# Mutations in a nanobody designed against Agaricales ATG10

The starting design was a nanobody (VHH) directed at the ubiquitin-like-conjugating enzyme ATG10 from Agaricales. All structures and binding outcomes here were computed; none was measured experimentally.

Target sequence: MLSRSDFVLACRAFARRHPHWSWADGHRTGYGYLTRTSTHVFKIPQYPSTMLELEGEDEVGLETDDPASAHPAPAPLTVQEFIVYSASFSVPAFYFTIHDTNGTPLSLNEILQTSLFKMELPGGSEATSFALSFPSLSFPVLSQGEHPTLGTPCWYFHPCETDAAVGEFLAEVEQSDWNEETRHLRWMELWLMIVGAVVNL

Starting binder sequence: QVQLVESGGGLVQAGGSLRLSCAASGSLSGAIAMGWYRQAPGKQRELVAAILSDGSTEYADSVKGRFTISRDNAKNTVYLQMNSLKPGDTAVYYCNLLQVRDFRPVRYWGQGTQVTVSS

Computed backbone of the complex, before any changes:
């Protein structure tokens, strides 16, 4: 479990160490979050004039390595990423939005086909318009919701058993000379590595 | 499913060196850490060294400056270079891999390799 104040300390230390992430203050003290913008693509390139030729003929996928196929760069997808405190679970949670070049938000089924999502779906997974569920979990893994500080529509990954995994590993590697800031920083770094097993960061 | 195969253990005199290897195979997607644990007779298994997916390393205080962990990503192999060995380093050394599957941590262990340091 991580308090809101510990989350703030951890994130500020993290942002100093990891400059691609920015700390944004909320409108209230203690309600800030980490943010960055990234670019992703569909895993199967979406070309206006050539998309069907690739998928229909080369379902094996290796033919996309054909050097004679000089395709235009895939259209970029803009992702806003957030690490926000989840009061409900007393841990961080990964939130994001994703839009195409026209500013249109992607559907869940489209999100699952992007380079942002790197996990293979278990058998028996269910996707609705607003949630992805695994048969092994009692809650959706990925859900539509609202940014806890901004109030804007977002997708988020449920902060499943990440606290236990980080806590166990951290206890094994913790050094006697670590101060509280170092412990918080390392906690956040480990947490993000767990997220990185699912999300392409 | 992941399999870990250790090698490189043996008998060595105090002050000597050994290099342990751990080759990982199988479904390695979601692996976030590999490392070495050791267990001496009558003691609990303890972390010796770990290398994480971001390339950072962690060491037990008792081995800092003497042991070095490294990784060959092309071979999915992790190495532990053990220098200035002491009799207190005598233990079975186990390779470990921490994997995240469906947001759940799963640990895999090798069979272990014996390291014996004579005085």
């Amino acid at each position: 479990m991580l308090s809101r104040s510990d989350f703030v300390l951890a994130c500020r230390a993290f942002a100093r160490r990891h400059p691609h992430w920015s700390w944004a203050d909320g409108h209230r003290t203690g309600y800030g979050y980490l943010t960055r913008t990234s670019t992703h693509v569909f895993k199967i390139p979406q070309y206006p004039s050539t998309m069907l030729e690739l998928e229909g003929e080369d379902e094996v996928g290796l033919e996309t390595d054909d050097p004679a196929s000089a395709h235009p760069a895939p259209a970029p997808l803009t992702v806003q990423e957030f690490i926000v405190y989840s009061a409900s679970f007393s841990v961080p949670a990964f939130y994001f939005t994703i839009h195409d070049t026209n500013g249109t938000p992607l559907s869940l089924n489209e999100i699952l086909q992007t380079s942002l999502f790197k996990m293979e779906l278990p058998g028996g997974s269910e996707a609705t318009s607003f949630a992805l569920s695994f048969p092994s979990l009692s809650f959706p893994v990925l859900s539509q919701g609202e940014h806890p500080t901004l109030g804007t529509p977002c997708w988020y990954f449920h902060p499943c058993e990440t606290d236990a995994a980080v806590g166990e590993f951290l206890a094994e590697v913790e050094q006697s000379d670590w101060n509280e800031e170092t412990r918080h920083l390392r906690w956040m770094e480990l947490w993000l590595m767990i997220v990185g097993a699912v999300v392409n960061l | 499913q992941v399999q870990l195969v250790e090698s490189g253990g043996g008998l060595v005199q105090a002050g000597g060196s050994l290099r342990l290897s751990c080759a990982a195979s199988g479904s390695l997607s979601g692996a976030i850490a590999m490392g070495w644990y050791r267990q001496a007779p009558g003691k609990q298994r303890e972390l010796v060294a770990a290398i994480l997916s971001d390339g950072s390393t962690e060491y037990a205080d008792s081995v800092k400056g003497r042991f070095t962990i490294s990784r060959d990503n092309a071979k999915n192999t992790v190495y532990l270079q053990m220098n200035s060995l002491k009799p207190g380093d005598t233990a079975v050394y186990y390779c470990n891999l921490l994997q995240v599957r469906d947001f759940r941590p799963v640990r895999y262990w090798g069979q272990g390799t014996q390291v014996t340091v004579s005085s």

Numbering is sequential along each chain, not an antibody scheme. The binder's Ala33, Leu52 and Leu98 surrounded target Phe169, while its CDR3 reached target Ile194, Ala197, Val141 and Phe157. Salt bridges joined binder Asp54 and Glu58 to target Arg186, and binder Arg107 to target Glu172. Each mutant was made from, and compared with, the best design so far (the incumbent).

## 1. A33Q/A50P/D54P/L98F

Binder Ala33, Leu98 and, marginally, Ala50 touched target Phe169; binder Asp54 contacted target Arg186 and Met193. Predicted binding was much weaker. Phe98 reached target Ile194, but neither proline made steady contact and binder Ser56 lost its hydrogen bond to Arg186. The prolines may have distorted CDR2, though no mutation was isolated.

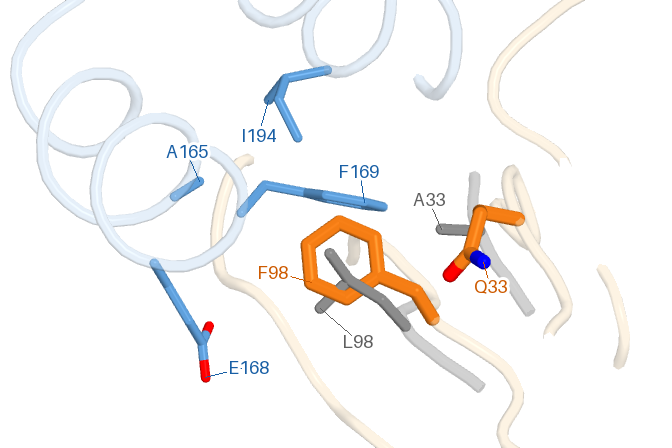
L98F and A33Q near target Ala165, Phe169 and Ile194, with old side chains gray, new ones orange and target residues blue. In every panel, a dashed line is a polar contact in that particular model; the text follows the consensus of the predictions, so the two can differ.

## 2. R104L

In CDR3, Arg104 hydrogen-bonded to the backbone of target Ser136. Its replacement was computed to be favorable and was carried forward. Leu104 packed against target Leu137, and binder Phe103 gained contact with target Phe134 and Leu137, suggesting that this loop rewarded nonpolar packing over the hydrogen bond.

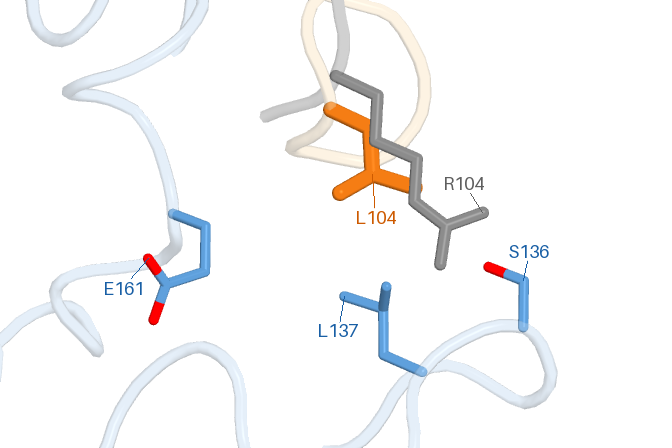
R104L beside target Ser136, Leu137 and Glu161.

## 3. S53A

Ser53 in CDR2 grazed target Met193. Predicted binding was essentially unchanged, and the incumbent stayed. Alanine made equally faint contact, so the hydroxyl seemed dispensable.

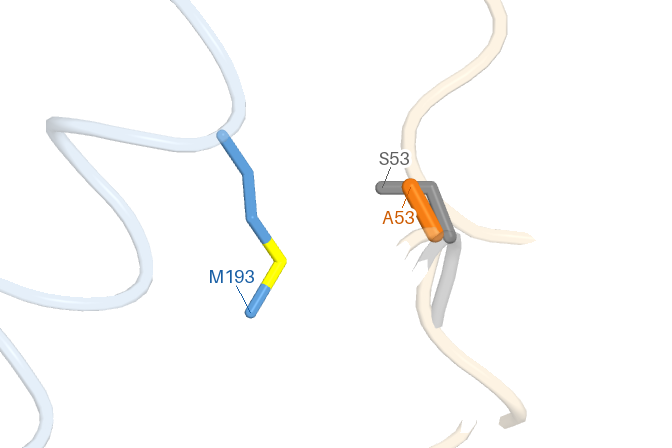
S53A beside target Met193.

## 4. A33P

Ala33 in CDR1 rested on target Phe169. Proline was computed to be strongly unfavorable, and the mutant could not be placed reliably. Its ring, which restricts the backbone and removes an amide hydrogen, may have disturbed the local fold.

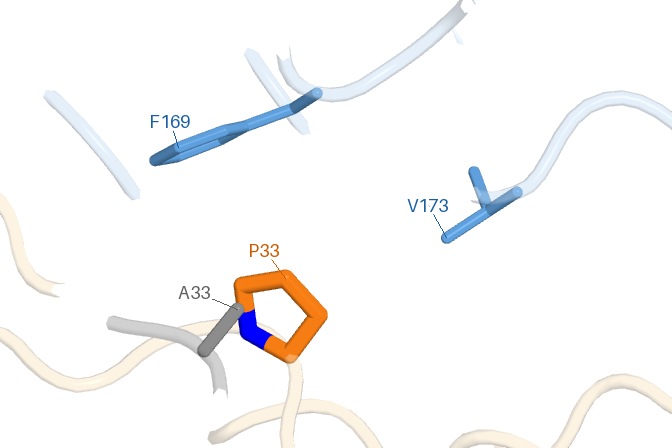
A33P near target Phe169 and Val173.

## 5. L98F

In the incumbent, Leu98 of CDR3 lacked consistent target contact. Predicted binding was stronger with phenylalanine, and this mutant became the incumbent. The ring met target Ala165, Phe169 and Ile194, probably filling space that leucine left open. Its benefit had apparently been masked in mutant 1.

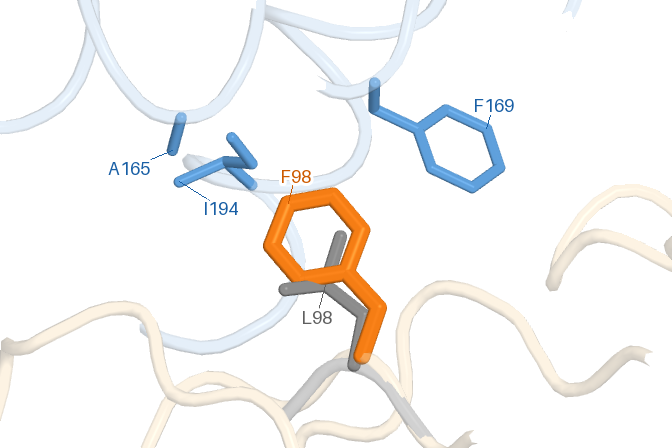
L98F among target Ala165, Phe169 and Ile194.

## 6. I32V/L52V/F98V/V100I

These binder residues together covered target Ala165, Phe169, Met193, Ile194 and Ala197. The combination was computed to be highly unfavorable and gave no dependable pose. Although all remained hydrophobic, three side chains shrank, perhaps hollowing out the interface.

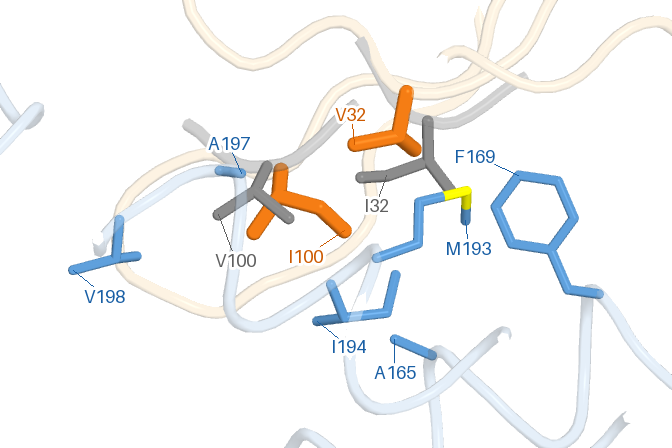
I32V and V100I near target Phe169, Met193, Ile194 and Ala197.

## 7. I32Y

Ile32 in CDR1 lay against target Met193 and Ile194. With tyrosine, predicted binding was far weaker. The ring only brushed target Phe169 and Met193, while binder Leu52, Glu58 and Phe98 each lost a contact. It probably fitted this helical surface poorly and shifted its neighbors.

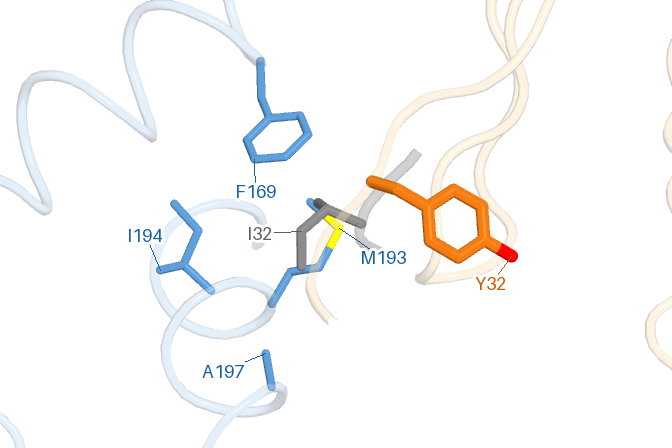
I32Y near target Phe169, Met193 and Ile194.

## 8. T57I

Thr57 in CDR2 had no lasting target contact. The mutation was computed to be neutral and was not kept. Isoleucine also stayed clear of the target; binder Asp54 came near the like-charged target Glu189 without evident cost.

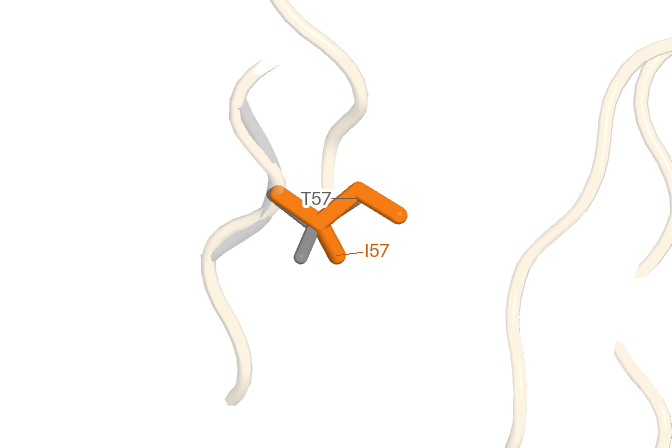
T57I, with no target residue close enough to draw.

## 9. L52P/Y59D/V100Q/F103Y

Binder Leu52 touched target Phe169 and Met193, Tyr59 made a backbone hydrogen bond to target Gln175, and Val100 touched target Ile194 and Ala197. Binder Phe103 occupied a largely hydrophobic pocket including target Met119, Val141 and Phe157. Predicted binding became much weaker. Most contacts survived, and Tyr103 hydrogen-bonded to the backbone of target His158, but Gln100 and Phe98 both lost target Ile194. Added polarity at nonpolar surfaces was one possible cause.

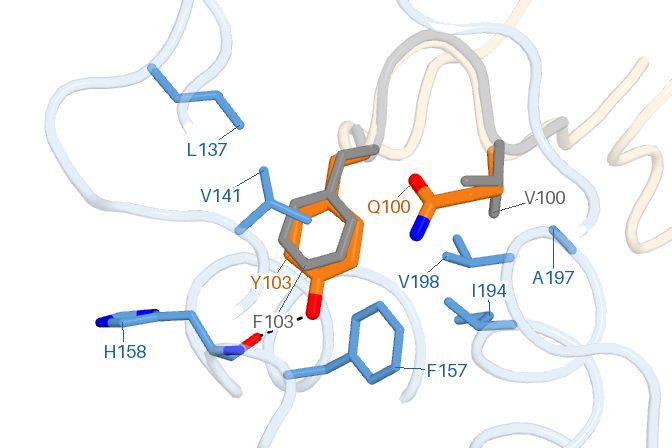
F103Y and V100Q near target Phe157, His158, Ile194 and Ala197.

## 10. I32Y/E58R/V100Y/F103M

Binder Ile32 and Val100 shared target Ile194, Glu58 paired with target Arg186, and Phe103 filled its pocket. This set was computed to be unfavorable. Arg58 could not keep the salt bridge, and Met103 missed target Phe134, Phe157 and His158. New packing by binder Tyr100 and Ala31 may have partly compensated, since I32Y alone had fared worse.

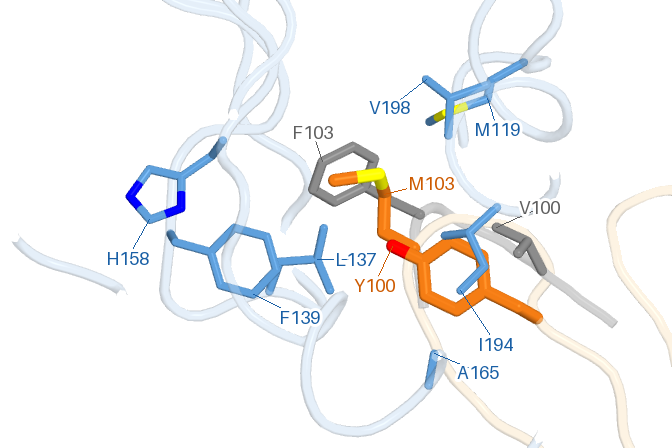
F103M and V100Y near target Met119, Leu137, Ala165 and Ile194.

## 11. L28I

Leu28 in CDR1 made no steady target contact. Predicted binding hardly moved, leaving the incumbent in place. Isoleucine likewise remained outside the interface.

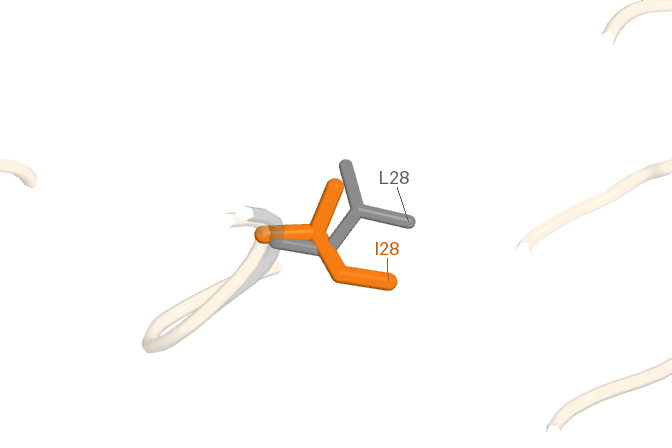
L28I, with no target residue near enough to show.

## 12. I32K/D54S/D102V/F103R

Binder Ile32 and Phe103 covered hydrophobic surfaces, Asp54 paired with target Arg186, and Asp102 touched target Pro122. Predicted binding was far weaker, and no trustworthy pose emerged. Putting charges at two nonpolar sites while removing a salt bridge was a plausible explanation.

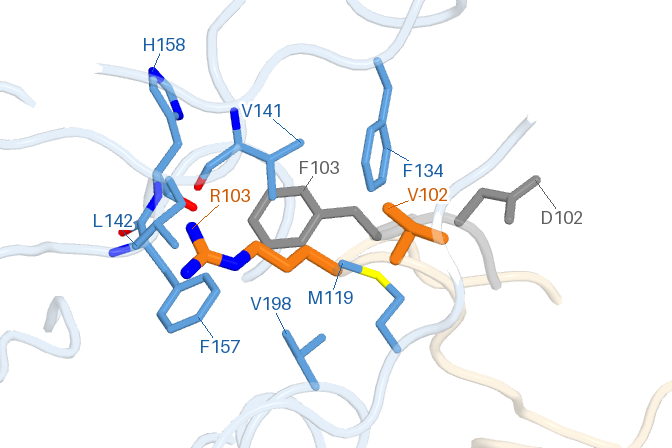
F103R and D102V, overlaid on the earlier design's pose, near target Met119, Phe134, Val141 and Phe157.

## 13. L52A/S53A/E58D/V100L

Binder Leu52 spanned target Phe169 and Met193, which Ser53 also skimmed. Binder Glu58 contacted target Val173 and Arg186, and Val100 met target Ile194 and Ala197. The mutant was computed to be unfavorable. Leu100 kept its partners, but Ala52 lost Phe169 and Asp58 lost the salt bridge, suggesting that the shorter side chains fell out of reach.

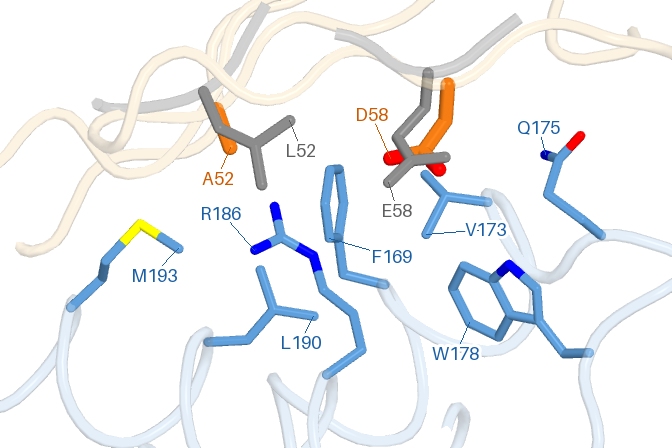
E58D and L52A near target Phe169, Val173, Arg186 and Met193.

## 14. D54E/F98L/V100I/L104R

Binder Asp54 paired with target Arg186, Phe98 and Val100 shared target Ile194, and Leu104 touched target Leu137 and Glu161. Predicted binding proved much weaker. Glu54 lost the salt bridge, Leu98 kept only target Phe169, and Arg104 gave up Leu137 while forming a salt bridge with Glu161. Reversing both earlier gains probably contributed.

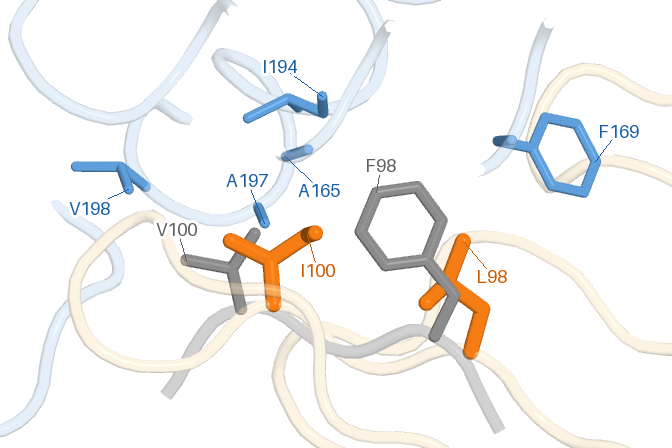
V100I and F98L near target Ala165, Phe169, Ile194 and Ala197.

## 15. S53A

Binder Ser53, still at the fringe of target Met193, was replaced again, now with Phe98 present. The computed effect was negligible, and the incumbent stood. Ala53 remained peripheral, and binder Phe103 lost target Met119 without apparent penalty.

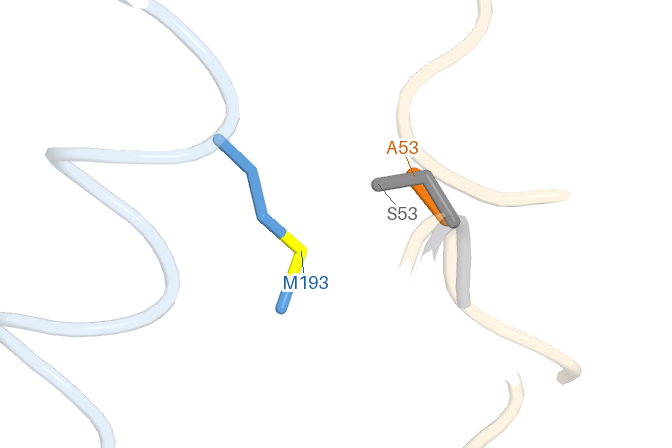
S53A next to target Met193.

## 16. E58F

Glu58 in CDR2 touched target Val173 and formed a salt bridge with target Arg186. Predicted binding stayed about level, so the mutation was not adopted. Phenylalanine packed against target Val173, Trp178 and Arg186, perhaps offsetting the loss of polar bonds from binder positions 54, 56 and 58 to that arginine.

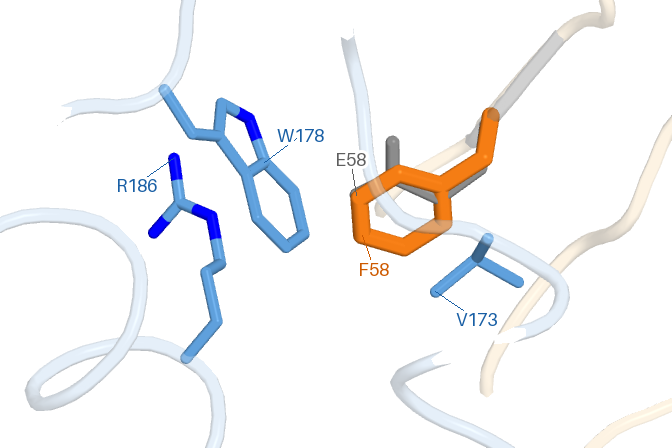
E58F among target Val173, Trp178 and Arg186.

## 17. M34V/S53A/S56T/T57I

Binder Met34 and Thr57 lacked steady target contacts, Ser53 grazed target Met193, and Ser56 hydrogen-bonded to target Arg186. The combination was computed to be favorable and became the incumbent. Ala53 now packed on Met193 and Thr56 kept the hydrogen bond, although binder Glu58 lost its salt bridge and Val100 lost target Ile194. The contacts did not clearly explain the gain: S53A and T57I had been neutral alone, and the other mutations were never isolated.

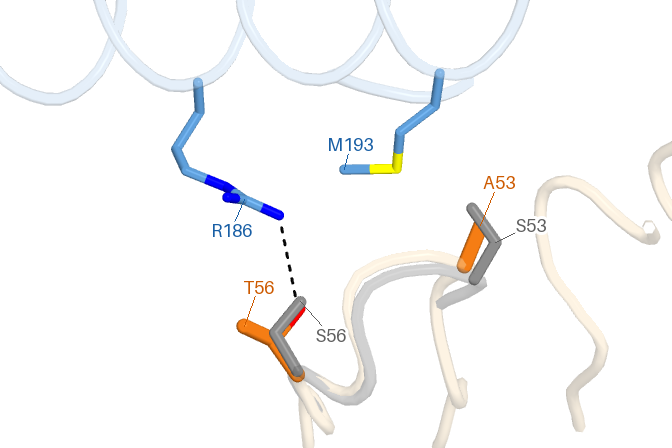
S56T and S53A beside target Arg186 and Met193.

## 18. I32H

Binder Ile32 still lay on target Met193 and Ile194. Histidine was computed to be strongly unfavorable, with no reliable placement. As with tyrosine, a flat, more polar ring probably suited this aliphatic patch poorly.

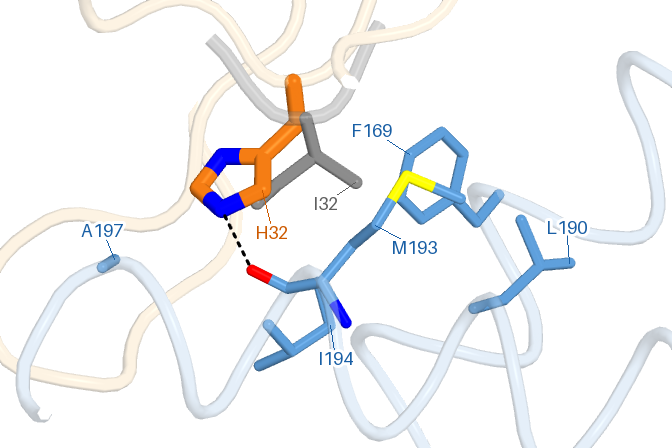
I32H near target Phe169, Met193 and Ile194.

## What the predictions favored

The best design was mutant 17, carrying M34V/S53A/S56T/T57I/L98F/R104L. Its predicted binding was far stronger than the starting design's, and its interface was modelled with confidence.

Final binder sequence: QVQLVESGGGLVQAGGSLRLSCAASGSLSGAIAVGWYRQAPGKQRELVAAILADGTIEYADSVKGRFTISRDNAKNTVYLQMNSLKPGDTAVYYCNLFQVRDFLPVRYWGQGTQVTVSS

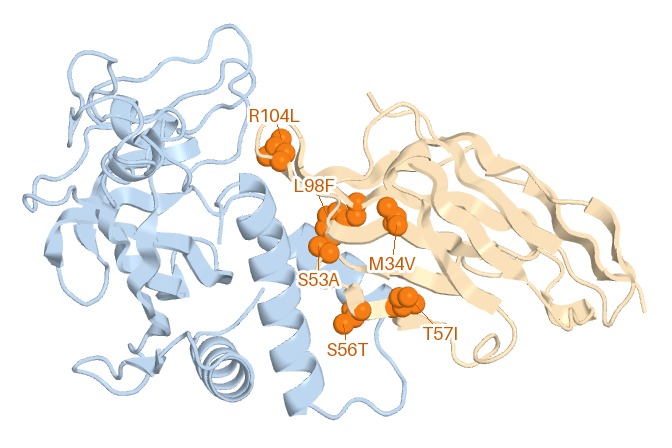
The final complex, with the target pale blue, the binder pale orange and side chains differing from the start as orange spheres.

The predictions favored close hydrophobic coverage of target Phe169, Met193 and Ile194. Single mutations supported phenylalanine at binder position 98, isoleucine at 32 and alanine over proline at 33, along with leucine at 104 against target Leu137. Binder Leu52, Val100 and the pocket-filling Phe103 also appeared important, but were changed only in combinations.

Around this core, the best design retained polar contacts from binder Asp54 and Thr56 to target Arg186, Tyr37 and Arg107 to target Glu172, and Tyr59 and Lys64 to target Gln175. Binder position 58 tolerated glutamate or phenylalanine, and positions 28, 53 and 57 accepted the modest changes tried.

The predictions argued against polar rings at binder position 32 and proline at 33. Less conclusively, they disfavored prolines in CDR2, smaller core side chains, and charged or polar groups on the target's hydrophobic surfaces.